# Reading an antibody interface with ribosomal protein bS20

The target is bS20, a protein of the bacterial small ribosomal subunit.

Target sequence: MANHKQAEKRNRQRIKRRSRNLRHLSTMRTYMKRVRRALAARQLDEAKEALPQAITAIGKAASKGVVHRNTAARYISRLTLAVNGASAD

The site is mostly helical, mixing arginines with hydrophobic side chains. The binder is an antibody Fv, numbered sequentially along each chain.

Starting design: VH: QVQLVQSGAEVKKPGSSVKVSCKASGGSFRDYIYHWVRQAPGQGLEWMGEIDVIFHSADYNQRFKGRVTITADESTSTAYMELSSLRSEDTAVYYCARATTPRRYGKFGIWGQGTLVTVSS VL: DIVMTQTPLSLSVTPGQPASISCRSSQSLDSSKGYSVLHWYLQKPGQSPQLLIYEISNRASGVPDRFSGSGSGTDFTLKISRVEAEDVGVYYCMQISFDTYTFGQGTKLEIK

Co-folded model of the target and the binder:
Amino acid sequence: MANHKQAEKRNRQRIKRRSRNLRHLSTMRTYMKRVRRALAARQLDEAKEALPQAITAIGKAASKGVVHRNTAARYISRLTLAVNGASAD
Amino acid sequence: QVQLVQSGAEVKKPGSSVKVSCKASGGSFRDYIYHWVRQAPGQGLEWMGEIDVIFHSADYNQRFKGRVTITADESTSTAYMELSSLRSEDTAVYYCARATTPRRYGKFGIWGQGTLVTVSS
Amino acid sequence: DIVMTQTPLSLSVTPGQPASISCRSSQSLDSSKGYSVLHWYLQKPGQSPQLLIYEISNRASGVPDRFSGSGSGTDFTLKISRVEAEDVGVYYCMQISFDTYTFGQGTKLEIK
Repeated sequence: MANHKQAEKRNRQRIKRRSRNLRHLSTMRTYMKRVRRALAARQLDEAKEALPQAITAIGKAASKGVVHRNTAARYISRLTLAVNGASAD
Repeated sequence: QVQLVQSGAEVKKPGSSVKVSCKASGGSFRDYIYHWVRQAPGQGLEWMGEIDVIFHSADYNQRFKGRVTITADESTSTAYMELSSLRSEDTAVYYCARATTPRRYGKFGIWGQGTLVTVSS
Repeated sequence: DIVMTQTPLSLSVTPGQPASISCRSSQSLDSSKGYSVLHWYLQKPGQSPQLLIYEISNRASGVPDRFSGSGSGTDFTLKISRVEAEDVGVYYCMQISFDTYTFGQGTKLEIK
């Protein structure tokens, strides 16, 4: 009887953490996709506008432990180079 | 010089899954987005989805969302498309494709040879 | 969901004569900056598709100058000034959007 209440609390906490992590991951992927798709559609101004939002979302995912910090740094670098390369065109 | 070589034809039963491979030659595998396009017999081309290898990020045509999984293995320079819960209308030639240049998406200048998947009882 | 409609679906042409293929989108393909992105592919009999024209009017590498593309908004055209036997196959237009890529139904070109 007593352990049932504690198990329910742990299960609710597990579901809450998983849901939060999935939201951070989804947000990161959404903004990264906006940058990539804007570049593919040759919409440089839209890509430049989306880049800081992607950087913020990647940084937040890293701070929440959803993405390893080395992976986050690589993503930010690759997106920034892609936008800067299109600007030089 | 760059080739996309796909796995061989498959015959599948309804309800099963198929996983088609697409091996890239010529280096720089991670610098590209790989796309999957299918063509049912006597029909046109239909885009299924893509994977951005650098970001390990796949996007799908909503028509296939929930049944298609697109992945990539950098160590073997191979992209994969898996289609589950197969139906007879999934009988088609499945192509992989990529752009000729890293930063220009949607210009499918390099195509695999195609993989026939036949779904029949 | 953008629908791409090609006309005609089938075309029979005497060698040396011109051909014209229309592609119409259900929505304008123009960006807010006035750019349109539409590609043309050729699938020769028994082969994989190949890129023919990119970004409306640019010929892919190795494509003869008898092929040209034009258009904007919802209406796009592929023209072949003088059809040759090697041009037989099915021609597809393809649009790009943020969420999906959509092909037209295809136009089969045959030699009379």

All structures are computed, and each effect on binding is a prediction from the modelled interface, not a measurement. Each candidate is built on the baseline, the best design so far. Binder residues are marked heavy-chain or light-chain; unmarked residues belong to the target.

## The loops around R36, R37 and R42

Q: Which way does heavy-chain I54→M + R103→H + Y105→M + light-chain Y101→D shift affinity? In order, the original residues rest on R78, graze G85, cover R36 and A40, and lean on R37.

A: Downward; predicted affinity drops. No reliable pose emerges. Losing the tyrosine rings may cost packing, but no substitution is tested alone.

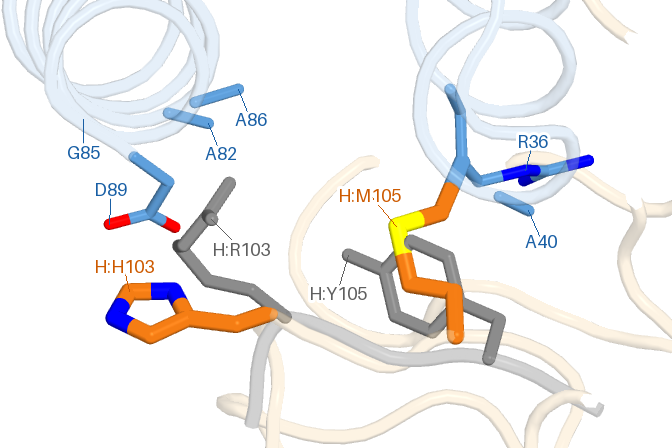
Heavy-chain Y105→M + R103→H near R36, A40 and G85, with old side chains gray, new ones orange and target residues blue. These views use one predicted model apiece and draw its polar contacts as dashes; only those that persist from model to model count as bonds in the text.

Q: Is complex formation favoured or disfavoured by heavy-chain D59→Q + light-chain E55→Q? The aspartate touches K33 and forms a salt bridge with R36; the glutamate pairs with R42.

A: Disfavoured, by prediction, and the binder's placement is uncertain. Glutamine can hydrogen-bond but has no charge, so lost attraction to the arginines is a plausible cause.

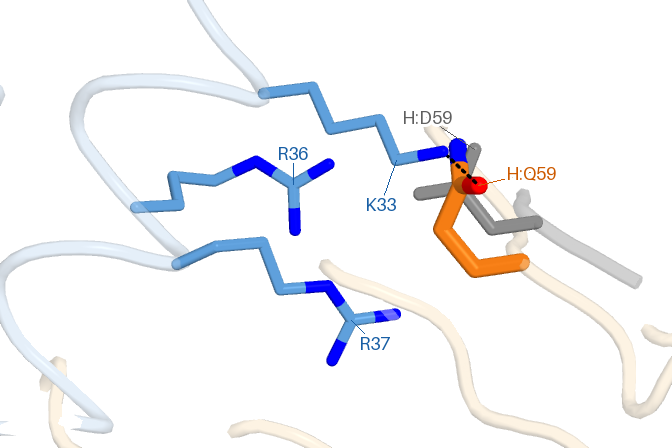
Heavy-chain D59→Q beside K33, R36 and R37.

Q: Does heavy-chain D52→Q + light-chain K33→R + E55→D + F98→Y leave binding better or worse? The charged originals pair with R36, D45 and R42 respectively, and the phenylalanine has a backbone hydrogen bond to R37.

A: Worse, as modelled, with no dependable geometry to inspect. Neutralizing one acid and shortening another could weaken salt bridges, which depend on reach as well as charge.

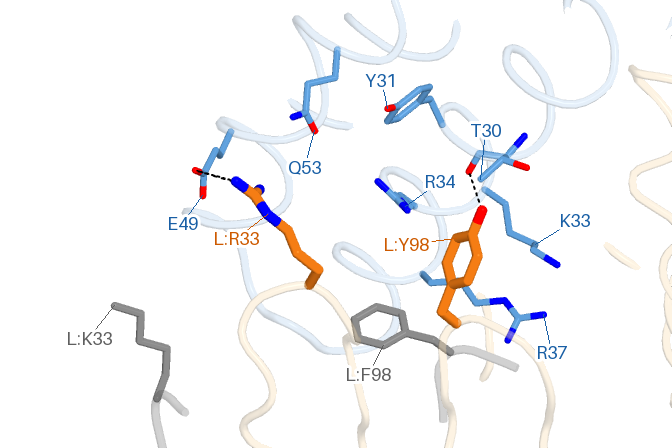
Light-chain F98→Y + K33→R, with target residues including R34, R37 and E49.

Q: Would I regret ordering heavy-chain F55→N + R104→G + light-chain Y35→W + Y101→A? The phenylalanine nestles among M32, R36, Y75, R78 and L79, and the arginine lies near the similarly charged R42. The tyrosines brush R42 and rest on R37, respectively.

A: Probably; predicted binding gets far worse, and the complex has no convincing arrangement. Small, polar asparagine likely fills the hydrophobic patch poorly, though the other substitutions may contribute.

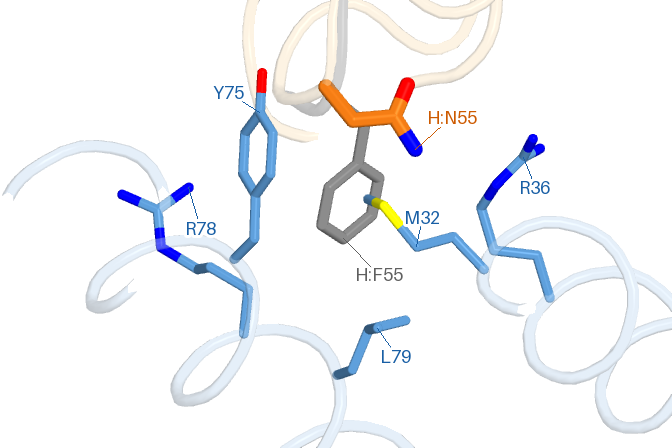
Heavy-chain F55→N overlaid on the baseline pose among M32, Y75, R78 and L79.

Q: Does heavy-chain D59→Y + light-chain T100→W retain, exceed or fall short of baseline binding? The aspartate meets K33 and R36, while the threonine skims R37.

A: It is predicted to fall short. The pose is unresolved, so lost charge and crowding by larger rings both remain possible explanations.

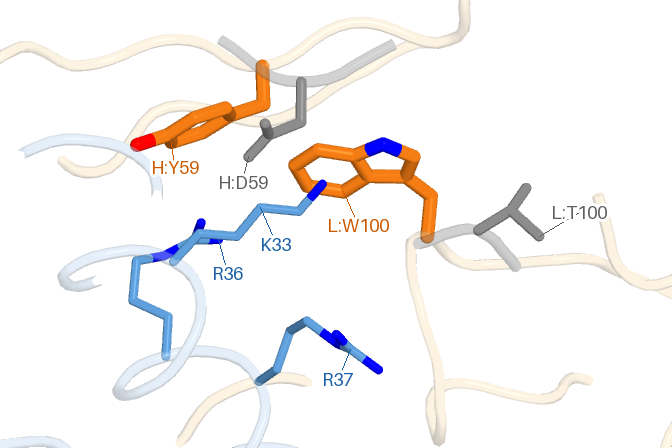
Heavy-chain D59→Y + light-chain T100→W near K33, R36 and R37.

## CDR-L3 and its heavy-chain neighbours

Q: In which direction does light-chain S97→M + D99→S move affinity? The serine makes a backbone hydrogen bond to R37, and the aspartate lightly touches K33 and R37.

A: Downward; affinity is expected to drop. No trustworthy contacts are available to explain why.

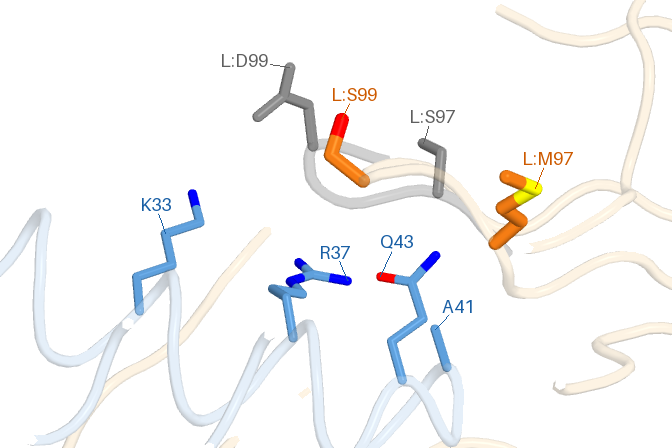
Light-chain D99→S + S97→M beside K33, R37, A41 and Q43.

Q: Does heavy-chain H56→V + light-chain S97→K favour or disfavour the complex? The histidine grazes Y75, and the serine has its backbone bond to R37.

A: Neither; predicted binding is about equal, so the starting design remains the baseline. Valine finds no lasting partner, and lysine only brushes A41 and Q43. Light-chain D99 gains a backbone bond to R37 and heavy-chain D31 pairs with R78, perhaps offsetting the lost bond.

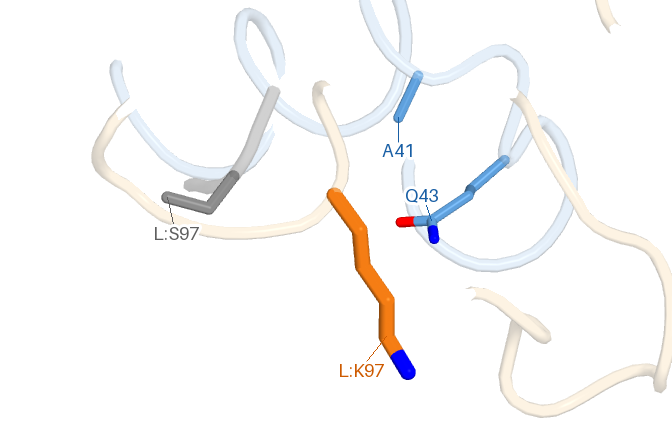
Light-chain S97→K near A41 and Q43.

Q: Is binding better or worse with heavy-chain Y105→P + light-chain F98→L? The CDR-H3 tyrosine covers R36 and A40; the CDR-L3 phenylalanine has a backbone bond to R37.

A: Far better, by prediction, and this becomes the baseline. Proline keeps the tyrosine's partners and adds L39. Leucine retains the bond while settling against R37, A38 and Q43. Elsewhere, heavy-chain I33 and E50 gain packing against R36, while heavy-chain D59 loses its bridge to it. The smaller side chains may let the loops sit closer to the helix, though their contributions cannot be separated.

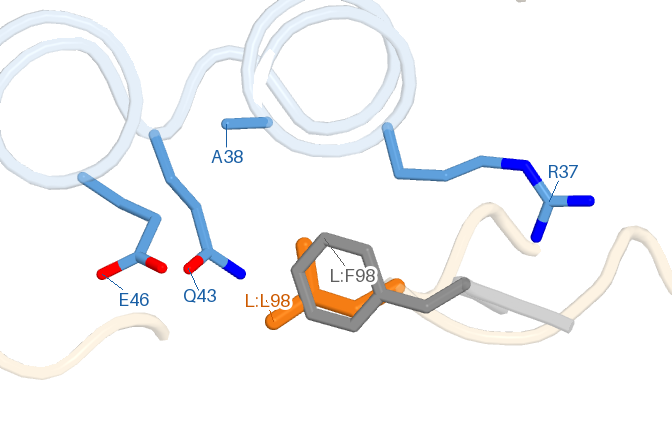
Light-chain F98→L among R37, A38, Q43 and E46.

## The surface from R29 to E46

Q: Is heavy-chain I33→Q + E50→F an order I'd regret? Both originals lie against R36, and the glutamate forms salt bridges with R36 and R37.

A: Probably; computed binding is much worse, with no well-defined pose. Phenylalanine cannot balance the neighbouring arginines as glutamate does, which likely matters, although losing the isoleucine may also hurt.

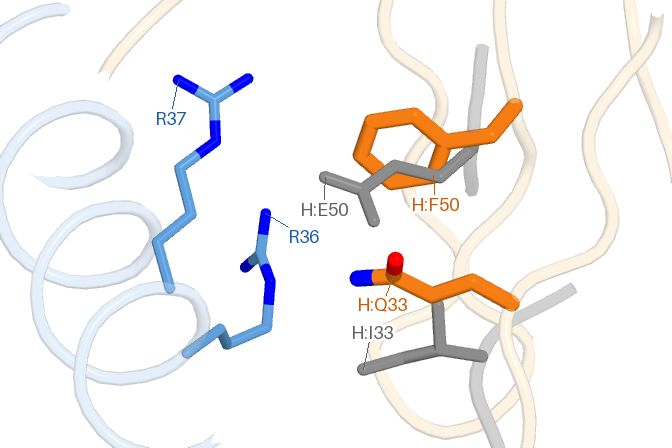
Heavy-chain E50→F + I33→Q beside R36 and R37.

Q: Does light-chain I96→V + Y101→F retain, exceed or fall short of baseline binding? The isoleucine covers A40 and A41, and the tyrosine now meets A40.

A: It retains predicted binding and is not carried forward. Both replacements keep those contacts, suggesting that the extra carbon and the hydroxyl contribute little.

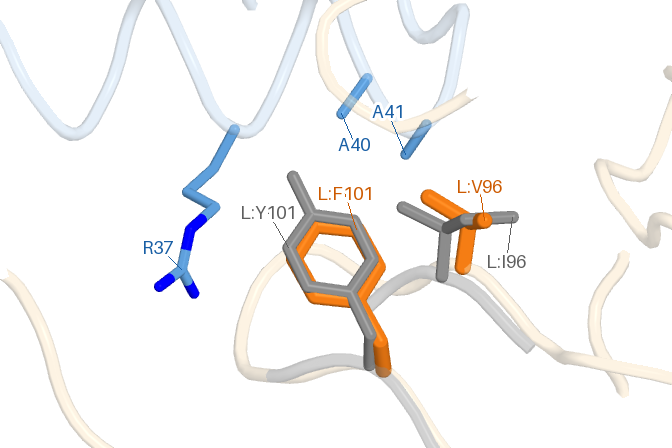
Light-chain I96→V + Y101→F near R37, A40 and A41.

Q: Which way does affinity shift with heavy-chain S57→I + light-chain V37→A? The CDR-H2 serine just reaches R29 and R36; the CDR-L1 valine rests against A41 and R42.

A: Upward; predicted affinity rises, and both substitutions join the baseline. Isoleucine lies across R29, M32 and K33, while alanine keeps the valine's partners. Heavy-chain A58 and light-chain D30 gain backbone bonds to K33 and Q43, respectively. Added hydrophobic contact near M32 is a plausible benefit, though the smaller alanine may also ease the fit.

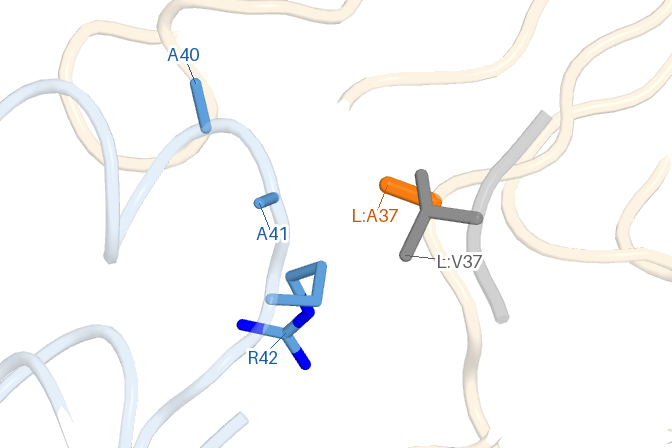
Light-chain V37→A beside A40, A41 and R42.

Q: Is association favoured or disfavoured by heavy-chain D31→E + light-chain E55→L + L98→F + D99→S? The first two originals pair with R78 and R42, respectively. The others have backbone bonds to R37, and the leucine also meets A38, Q43 and E46.

A: Strongly disfavoured, as computed. Both salt bridges disappear and phenylalanine merely grazes R37, although serine keeps its backbone bond. Lost charge pairing and poorer CDR-L3 packing probably combine.

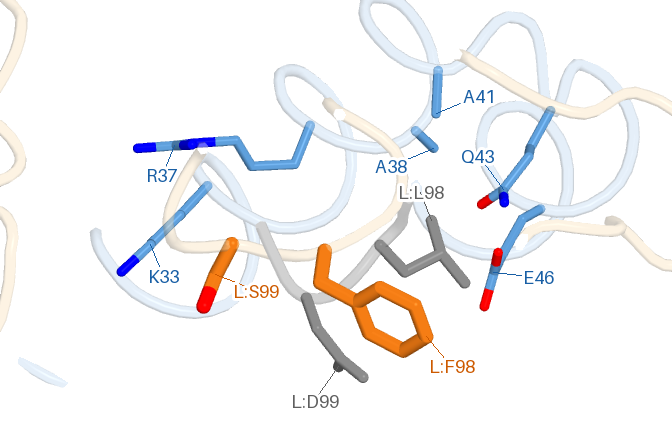
Light-chain L98→F + D99→S near R37, A38, Q43 and E46.

Q: Does light-chain S31→L + E55→W leave binding better or worse? The serine skims R42 and Q43, while the glutamate lies along R42 and forms a salt bridge with it.

A: Far worse, by prediction. Leucine contacts Q43 and tryptophan contacts R42, but the bridge is gone. Every candidate replacing this glutamate loses ground, suggesting that packing cannot replace a well-placed charge here, although it is never changed alone.

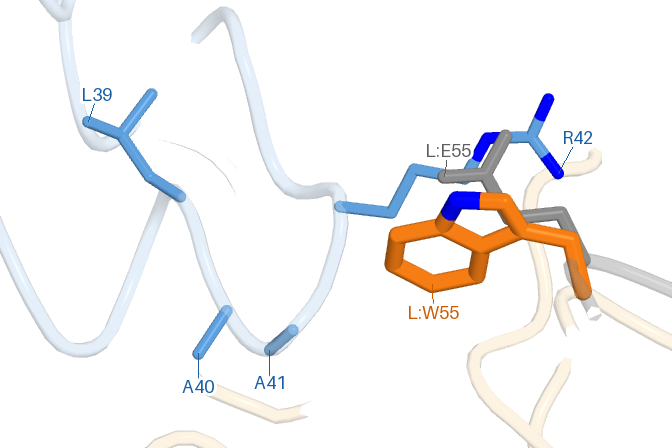
Light-chain E55→W beside L39, A40, A41 and R42.

Q: Would I regret choosing light-chain I96→M + Y101→F? The isoleucine sits over A40 and A41, and the tyrosine currently leans on R37.

A: Probably; predicted binding falls sharply, and no credible pose remains. The same phenylalanine is tolerated alongside valine on an earlier baseline, so methionine is the likelier cause. Its longer side chain may not fit against these alanines.

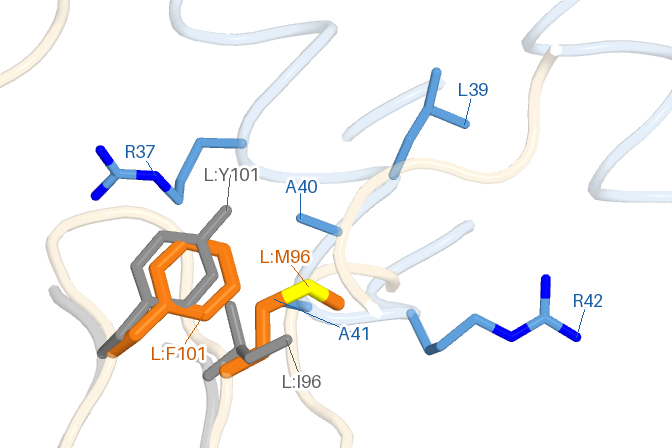
Light-chain I96→M + Y101→F overlaid on the baseline pose near R37, A40 and A41.

## The R78 helix and the light-chain rim

Q: Does heavy-chain I54→M + F55→M + R103→Q + light-chain S97→D retain, exceed or fall short of baseline binding? The isoleucine meets R78, and the phenylalanine sits among M32, Y75, R78 and L79. The arginine touches G85 and pairs with D89; the serine brushes R37 and A41.

A: It exceeds it in the prediction and becomes the baseline. Heavy-chain M54 spans R74 and R78, heavy-chain M55 keeps the ring's partners, and glutamine lies along A82, G85 and A86. The new aspartate makes only slight contact, while heavy-chain D52 gains a bridge to R78. Flexible side chains may follow this helix better, but no single substitution earns the credit; heavy-chain I54→M also appears in a losing candidate.

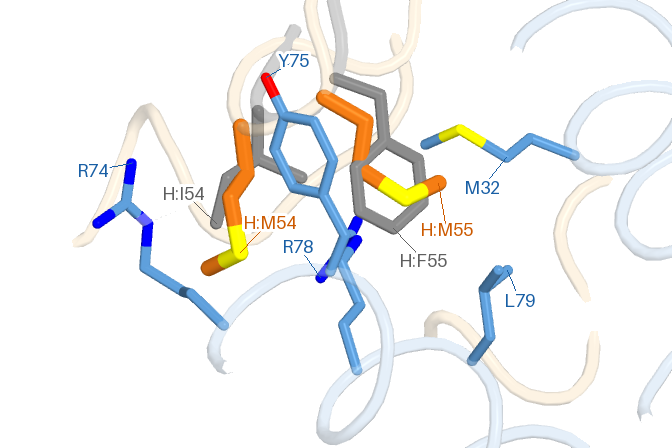
Heavy-chain F55→M + I54→M among M32, R74, Y75, R78 and L79.

Q: In which direction does heavy-chain M54→E + A58→D + D59→Q + G106→L shift affinity? In order, the originals cover R74 and R78, make a backbone bond to K33, pair with R37, and graze A40.

A: Downward; computed affinity drops. Yet glutamate bridges to R74 and R78, aspartate keeps the backbone bond, glutamine meets K33 and leucine covers A40. Losing the salt bridge to R37 and CDR-H3 packing against L39 and G85 may outweigh these gains.

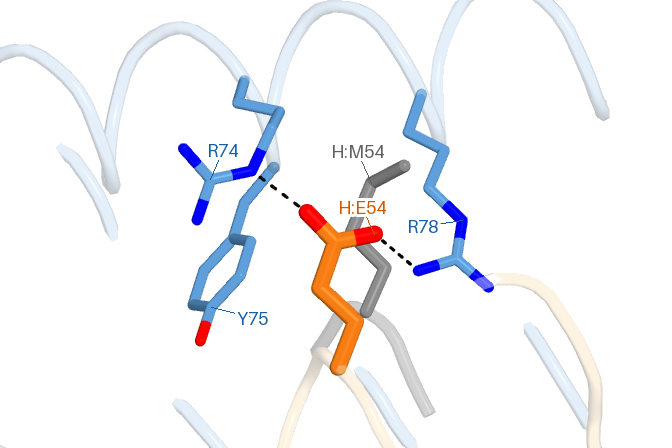
Heavy-chain M54→E beside R74, Y75 and R78.

Q: Is complex formation favoured or disfavoured by light-chain Y35→F + Y101→F? The first tyrosine only brushes R42 and D89; the second rests on R37.

A: Neither; predicted binding is about the same, and the baseline stays. Light-chain F35 meets R37, A38, A41, Q43 and E46, and light-chain F101 adds A40. Some heavy-chain contacts with K33 and R36 vanish, so the shifted pose may simply trade one set of contacts for another.

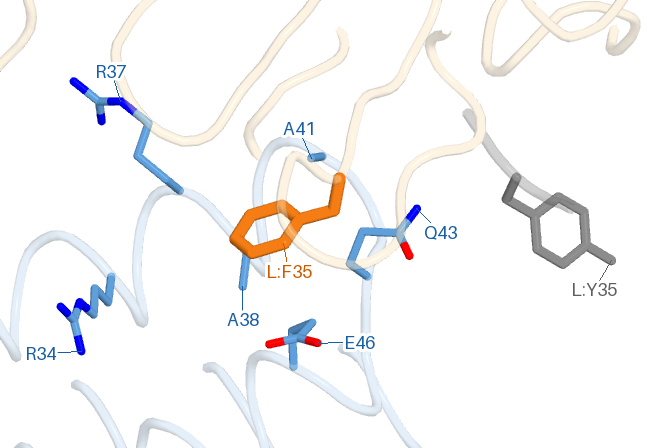
Light-chain Y35→F near R37, A38, Q43 and E46, with the baseline binder overlaid on the new pose.

## The whole interface

The best design carries heavy-chain I54→M + F55→M + S57→I + R103→Q + Y105→P + light-chain V37→A + S97→D + F98→L. It is predicted to bind far better than the starting design, and its interface is modelled with confidence.

Final design: VH: QVQLVQSGAEVKKPGSSVKVSCKASGGSFRDYIYHWVRQAPGQGLEWMGEIDVMMHIADYNQRFKGRVTITADESTSTAYMELSSLRSEDTAVYYCARATTPQRPGKFGIWGQGTLVTVSS VL: DIVMTQTPLSLSVTPGQPASISCRSSQSLDSSKGYSALHWYLQKPGQSPQLLIYEISNRASGVPDRFSGSGSGTDFTLKISRVEAEDVGVYYCMQIDLDTYTFGQGTKLEIK

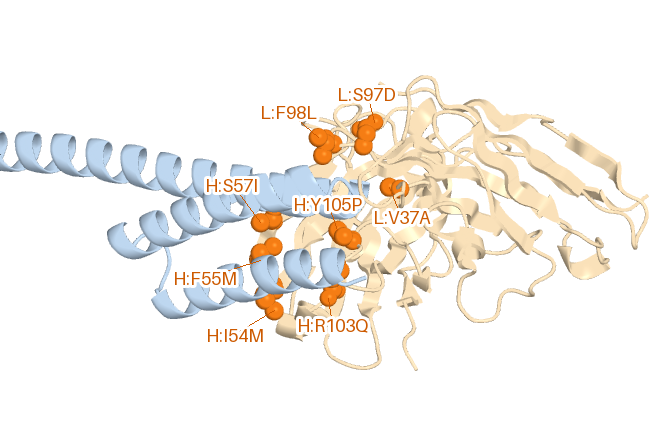
The final complex, with the target pale blue, the binder pale orange and the substituted side chains as orange spheres.

The predictions favour acids positioned to meet the target's arginines: heavy-chain E50 at R36 and R37, heavy-chain D59 at R37, heavy-chain D52 at R78, and light-chain E55 at R42.

Between these charges, they favour closely fitted hydrophobic side chains. Heavy-chain M54, M55 and I57 cover the region around M32, Y75 and R78, and compact heavy-chain P105 meets L39 and A40. Light-chain L98 lies against A38 and Q43, while light-chain position 96 accepts isoleucine or valine and light-chain position 101 accepts tyrosine or phenylalanine. Small light-chain A37 and neutral heavy-chain Q103 also suit their surroundings.

The predictions argue against neutralizing those acids or replacing them with bulky groups, putting a small polar residue at heavy-chain position 55, and, in the light chain, lengthening position 96, restoring the ring at 98 or removing it at 101. Because every candidate combines substitutions, each of these preferences remains an inference.